Substitutions in a minibinder against a GyrI-like protein from Cellulomonas

The target is a GyrI-like small molecule binding domain-containing protein from Cellulomonas, possibly represented here by a single domain.

Target sequence: MHVRVIELPASQVATTGPAPDPDPFAPGATLARFDAWFSARTDPLVLAPRDLMWRDGGDGPLVWSWLLAPDDDVTDAGWAVERFAGGLYAAGVARDGDDADGERVLRELRAWVEASPFDLDESAARPVAFRVTSSPAAARVLGHHQLELLVPVREPA

The starting design was a 65-residue minibinder with three helices and a C-terminal tail: MTKAEQLLETFLEEVKGDPVNERVARRAYAKHSGNLDAMVQYFATPVADVALGYDPDFANKYDED

The predicted pose of the binder on its target:
Amino acid sequence: MHVRVIELPASQVATTGPAPDPDPFAPGATLARFDAWFSARTDPLVLAPRDLMWRDGGDGPLVWSWLLAPDDDVTDAGWAVERFAGGLYAAGVARDGDDADGERVLRELRAWVEASPFDLDESAARPVAFRVTSSPAAARVLGHHQLELLVPVREPA
Amino acid sequence: MTKAEQLLETFLEEVKGDPVNERVARRAYAKHSGNLDAMVQYFATPVADVALGYDPDFANKYDED
């Protein structure tokens, strides 16, 4: 499996907080409304995955956040604004919508980190995150949408 | 045309008119044409960096040798 160690910047995020809905992707539900909101702000010619999803505390409800550039003004958007610490992640990719593949990639990422100089840094404050990294056109060539899984790591002591 | 070449053409069309992101697309092909998943993953990271106002190599500090 191909693994990358990447850094995400410390930034402000617009965020749903923990989505309360039984089906948070249903029409009108929290994540569906957030998706529509940030998708309308994205340049349709450039896929730039500024969104991140995680489970609150690592195992709770889904949280969706959108990383803010310094010049973004979202004060009237109706979403909370919070600080995202950023930092280092070990990143691998799975087929989006394939739970078994996602579980395999997460397992392989953790194993890769334990065999590397980096340390795992997973906690309630730094949960595993994920984001879609394929445009519709790229997904057609690839044969699936791609989900990137991001496991928090830190530099060796 | 190979799938890697099709992906490169796809990336270039998506970022047409942006020379920074066109360089990212060509770098993804040059580094990862043998692994389509890695190619798509590599392309997305620097494009996100640029959208947030960072150098396209910001996220890739540990990858760029």

The site spanned the target's N-terminal stretch from His2 to Ala10, strands carrying Val93 and Gln146, a loop around Pro49 and a short helix from Ala137 to Leu142. All structures and outcomes here were computed, not measured. Each variant was made from, and compared with, the best design up to that point, called the parent sequence.

1. L36E+A59Y was expected to reduce affinity sharply. Binder Leu36 had grazed target Leu142, and Ala59 in the tail had formed a backbone-to-backbone hydrogen bond with target Glu7. The variant could not be placed reliably on the target, so no new contacts were available to explain the loss.

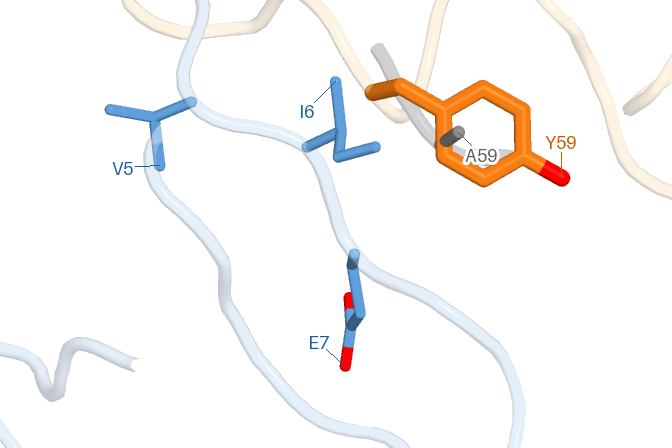
A59Y beside target Val5, Ile6 and Glu7, with the old side chain gray, the new one orange and target residues blue. Here and below, any dashes link polar atoms that lie close in one sampled model; the text follows the consensus of the predictions, so the two can differ.

2. L7A+Q41Y made the design far less likely to bind, by the model. Leu7 in the binder's first helix had rested on target Ala138 and Val141, whereas alanine hardly reached Val141. In the third helix, Tyr41 kept glutamine's hydrogen bonds to target Gln146 and Glu148, but binder Ala48 lost target Pro49. Reduced hydrophobic cover or crowding by the ring could have been responsible.

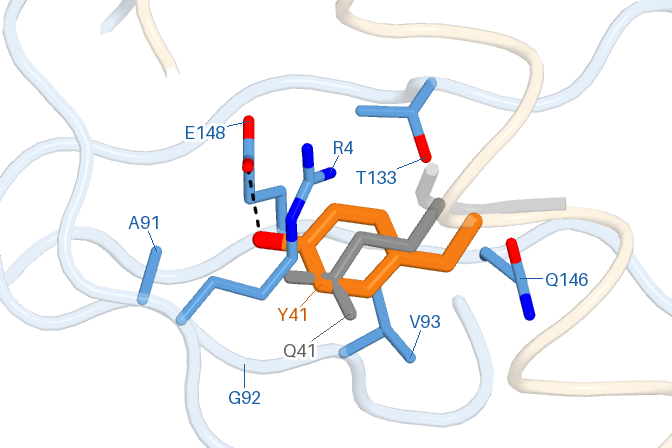
Q41Y among target Arg4, Val93, Gln146 and Glu148.

3. D37N+Y42F left predicted affinity about the same. Asn37, in the binder's third helix, preserved aspartate's hydrogen bonds to target His144 and Gln146, gained another to Gln146 and touched Val93. Phe42 lay against target His2 and Arg4, while binder Thr45 lost its hydrogen bond to Arg4. A negative charge at 37 appeared dispensable.

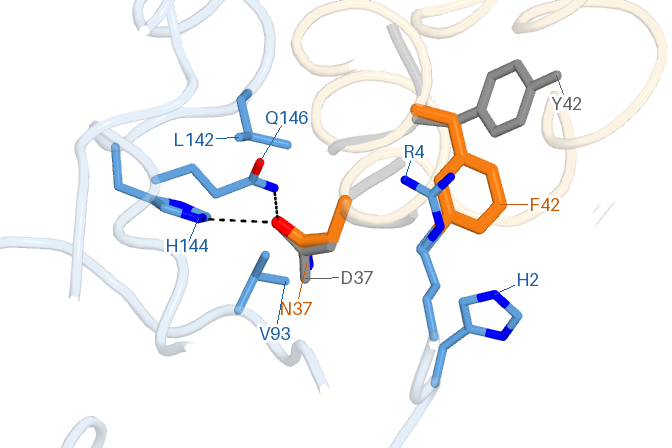
D37N and Y42F with target His2, Arg4, His144 and Gln146.

4. For E14I+A59Q, the predicted effect was negative. Isoleucine at 14 in the first helix exchanged a hydrogen bond to target Ser135 for nonpolar contact with Val46. Binder Gln59 still bonded to the backbone of target Glu7 and also met Ile6. The lost bond may have mattered, though the two substitutions could not be separated.

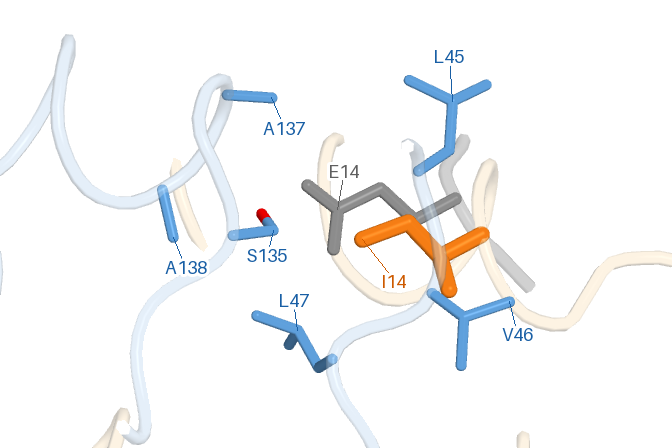
E14I near target Val46 and Ser135.

5. A48N+A59T had no clear effect on predicted affinity. Binder position 48 lost its contact with target Pro49, and position 59 its bond to target Glu7. New contacts from binder Asn21 and Phe43 to target Leu47 may have compensated.

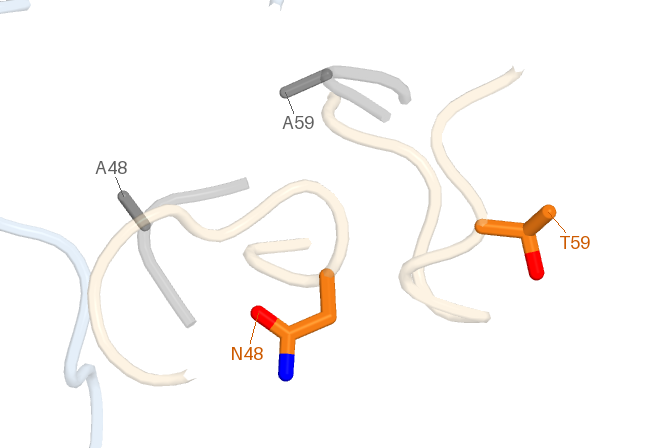
A48N and A59T, with the old binder laid onto the new pose and no target residue close enough to draw.

6. T10I+H32Y was expected to enhance affinity. Binder Thr10 had touched target Ala137 and Ala138; isoleucine touched only Ala137 but offered that small nonpolar residue a more hydrophobic partner. In the second helix, Tyr32 settled against target His2, which histidine had only brushed, and binder Val40 gained target Leu142. Either substitution could have supplied the benefit, and both entered the parent sequence.

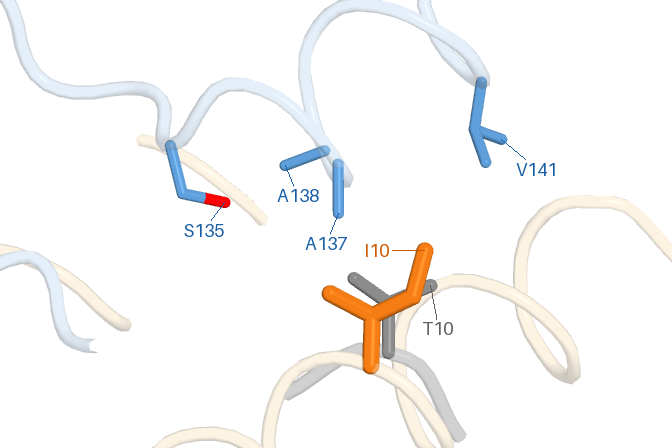
T10I facing target Ala137 and Ala138.

7. With A48S+D49I, predicted affinity hardly moved. Ser48 in the binder's third helix still sat against target Pro49, and Ile49 reached target Pro9, where aspartate had made no lasting contact. The added nonpolar contact was either worth little here or offset by the more polar serine.

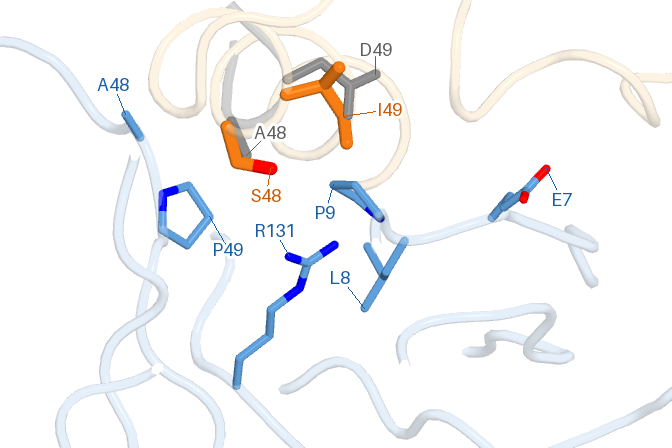
A48S and D49I with target Pro9, Ala48 and Pro49.

8. Y32F+D37E was expected to hurt. Binder Phe32 stayed against target His2, while Glu37 kept the backbone hydrogen bond to target Gln146 and added a bond to His144. These contacts did not explain the decline, which could have come from the missing hydroxyl or the longer acid.

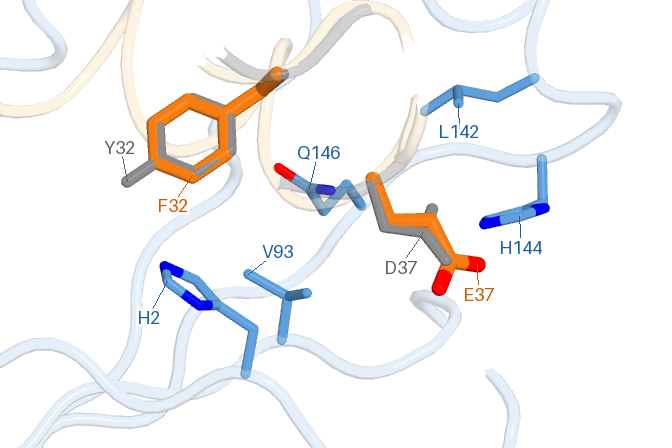
Y32F and D37E with target His2, His144 and Gln146.

9. Predicted affinity decreased with I10F+V47T. Binder Phe10 extended from target Ala137 to Val141. In the third helix, Thr47 replaced valine's nonpolar contact with target Ala48 by a hydrogen bond to the backbone of target Leu47. The ring may have fitted poorly, or the new bond may not have repaid the cost of stripping water from a hydroxyl.

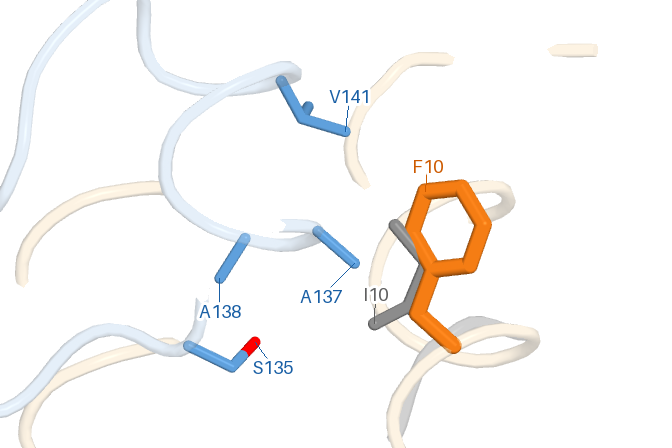
I10F beside target Ala137 and Val141.

10. D37L+Y54F made binding less likely, by the model. Binder Leu37 added contacts with target Val93 and Leu142 and kept its backbone bond to Gln146. Phe54 in the tail lay on target Pro9 as tyrosine had, while binder Ala51 lost target Arg50. Leucine may have been a poor neighbor for target His144 and Gln146, both polar, despite its extra contacts.

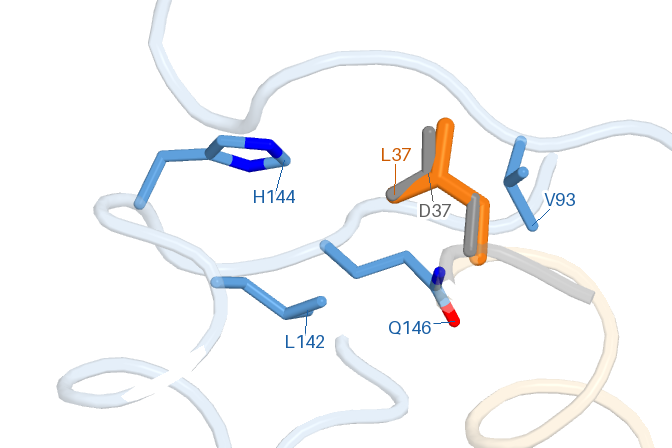
D37L among target Val93, Leu142, His144 and Gln146.

11. The predicted effect of I10V+D37K was negative. Binder Val10 touched target Ala137 and Ala138, and Lys37 made only the backbone bond to target Gln146, while binder Gln41 lost its own bond to that residue. Glutamate, leucine and lysine at 37 had now all accompanied declines, unlike asparagine. This suggested a preference for a short polar side chain, although each came with a second substitution.

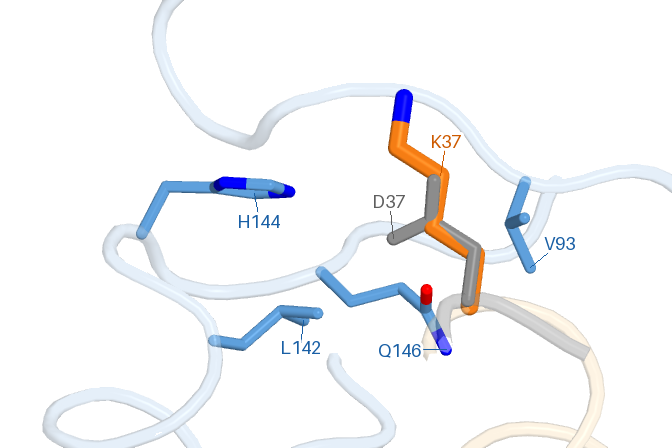
D37K near target His144 and Gln146.

12. L7F+A48I was expected to reduce affinity substantially. Binder Phe7 added target Leu142 to leucine's contacts with Ala138 and Val141, and Ile48 remained on target Pro49, but binder Ala51 lost target Arg50. Two larger side chains may have disturbed a close fit. Both shrinking and enlarging Leu7 had now coincided with large predicted losses.

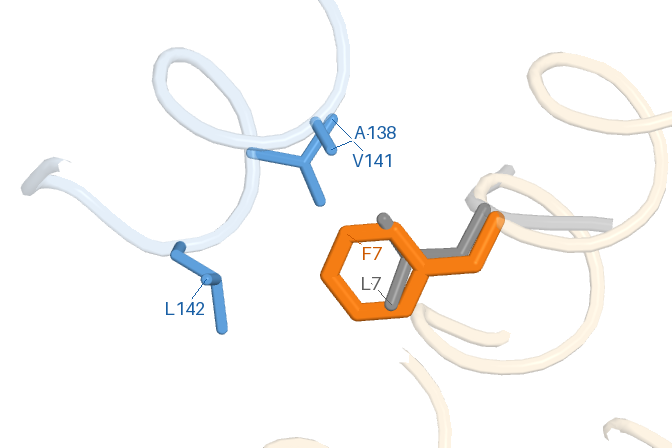
L7F against target Ala138, Val141 and Leu142.

13. Predicted affinity increased with P46D+D49I. Neither of these third-helix positions had held a stable contact with the target. Asp46 now formed a salt bridge with target Arg4, which lost its hydrogen bond to binder Asn60, and Ile49 lay against target Pro9. Removing a proline may also have steadied the helix. Since D49I had brought no gain alongside A48S, the benefit may have depended on P46D. Both substitutions were carried into the parent sequence.

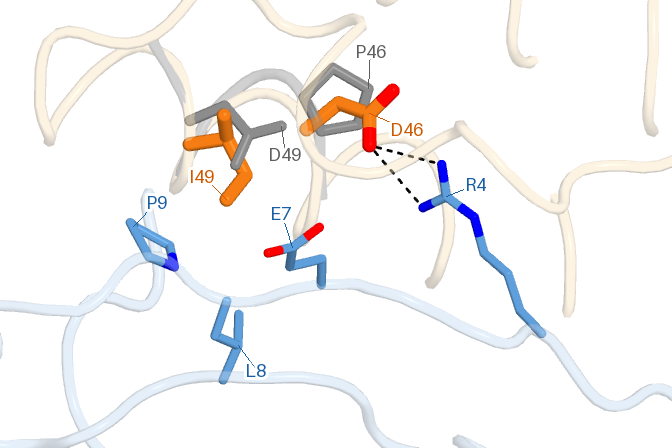
P46D and D49I with target Arg4 and Pro9.

14. N35S+Q41V was expected neither to help nor to hurt. Ser35, in the loop before the binder's third helix, gave up a faint contact with target His2. Binder Val41 lost the hydrogen bond to target Glu148 but kept the backbone bond to Gln146 and nestled against Val93, Thr133 and Glu148. Nonpolar contact apparently could stand in for glutamine's amide.

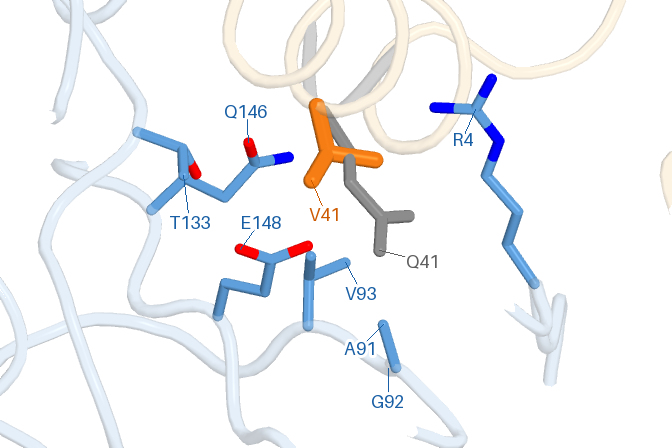
Q41V among target Val93, Thr133, Gln146 and Glu148.

15. E14M+Q41N was about as likely to bind as the parent sequence, by the model. Binder Met14 lost the hydrogen bond to target Ser135 and only skimmed that residue and Leu45. The shorter binder Asn41 still bonded to target Gln146 and Glu148. Losing the Ser135 bond was therefore unlikely to be the whole explanation for variant 4.

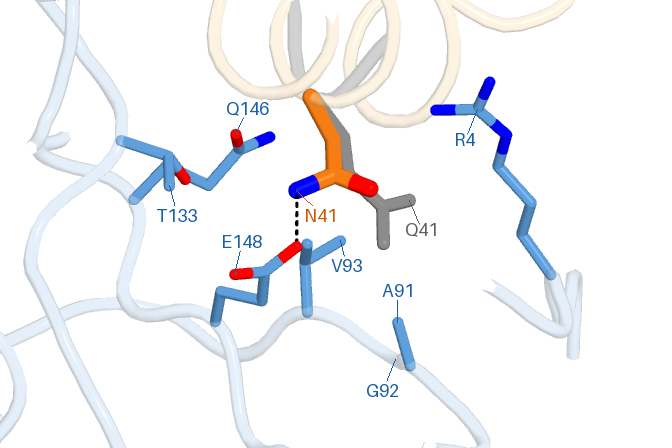
Q41N with target Val93, Gln146 and Glu148.

16. The predicted effect of E14D+A51E was neutral. Binder Asp14 touched target Val46 instead of bonding to Ser135, and Glu51, late in the third helix, shifted from target Arg50 to target Ala48 without forming a salt bridge. Both binder positions seemed fairly tolerant.

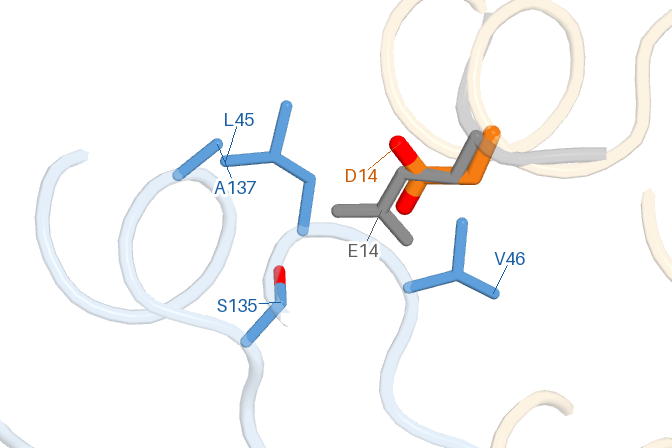
E14D near target Val46 and Ser135.

17. Q41E+Y42L produced little change in predicted affinity. Binder Glu41 gained a salt bridge with target Arg4 but lay close to the like charge of target Glu148, so attraction and repulsion may have cancelled. Binder Leu42 touched target Arg4 as tyrosine had, suggesting that a ring was unnecessary there.

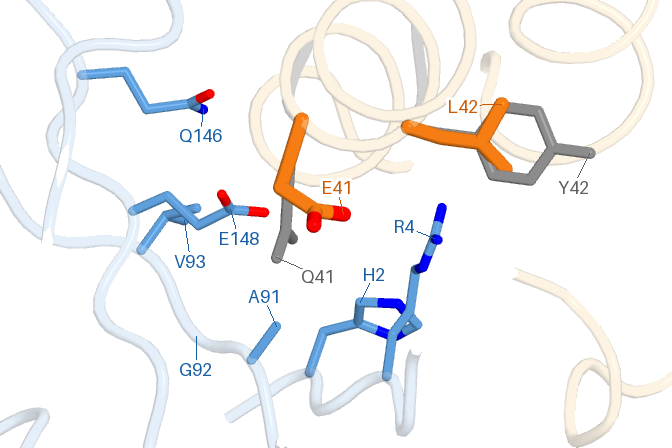
Q41E and Y42L with target Arg4, Val93 and Glu148.

18. D46I+Y62F was expected to leave affinity much as it was. Binder Ile46 lost the salt bridge to target Arg4, but binder Asn60 regained its bond to that arginine, perhaps compensating. Phe62 in the tail lost a hydrogen bond to target Glu155 while staying against Val5, Leu88 and Phe118. Neither polar interaction seemed essential, which left proline removal as a plausible contributor to variant 13.

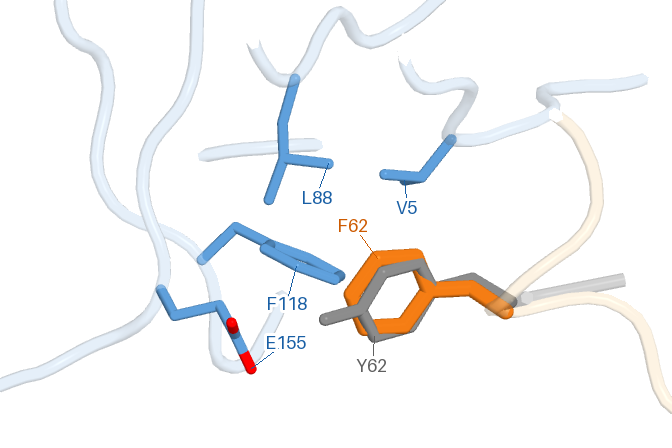
Y62F among target Val5, Leu88, Phe118 and Glu155.

The best design overall was variant 13, carrying T10I+H32Y+P46D+D49I. It was predicted to bind far better than the starting design, with a confidently modelled interface.

Final sequence: MTKAEQLLEIFLEEVKGDPVNERVARRAYAKYSGNLDAMVQYFATDVAIVALGYDPDFANKYDED

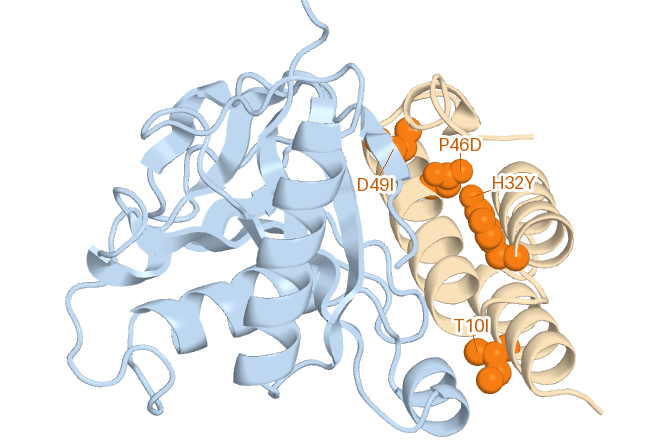
The final complex, with the target pale blue, the binder pale orange and side chains that differ from the start as orange spheres.

For this target, the predictions favored closely fitted nonpolar contacts, with the caveat that substitutions were always tested in pairs. Binder Leu7 and Ile10 covered the target helix from Ala137 to Val141, and Tyr32 met target His2. The binder's third helix carried much of the interface. It placed Val40 against target Ala138 and Leu142, small alanines at 44 and 48 against target Pro49, and Ile49 and Leu52 against target Pro9, while the backbone at 37 and 41 bonded to target Gln146. Binder position 37 did best with aspartate or asparagine, 41 accepted several small or medium side chains, and 46 accepted aspartate or isoleucine once proline was gone. The tail supplied an aromatic ring at 62 for target Val5, Leu88 and Phe118, and salt bridges from Lys61 to target Glu7 and from Asp63 to target Arg4.

The predictions argued against resizing binder Leu7 or Ile10, removing the hydroxyl of Tyr32, making Val47 polar, placing long or hydrophobic residues at 37, adding bulk at 41 or 48, and combining Glu36 with Tyr59. Extra contacts alone were no guarantee of higher predicted affinity.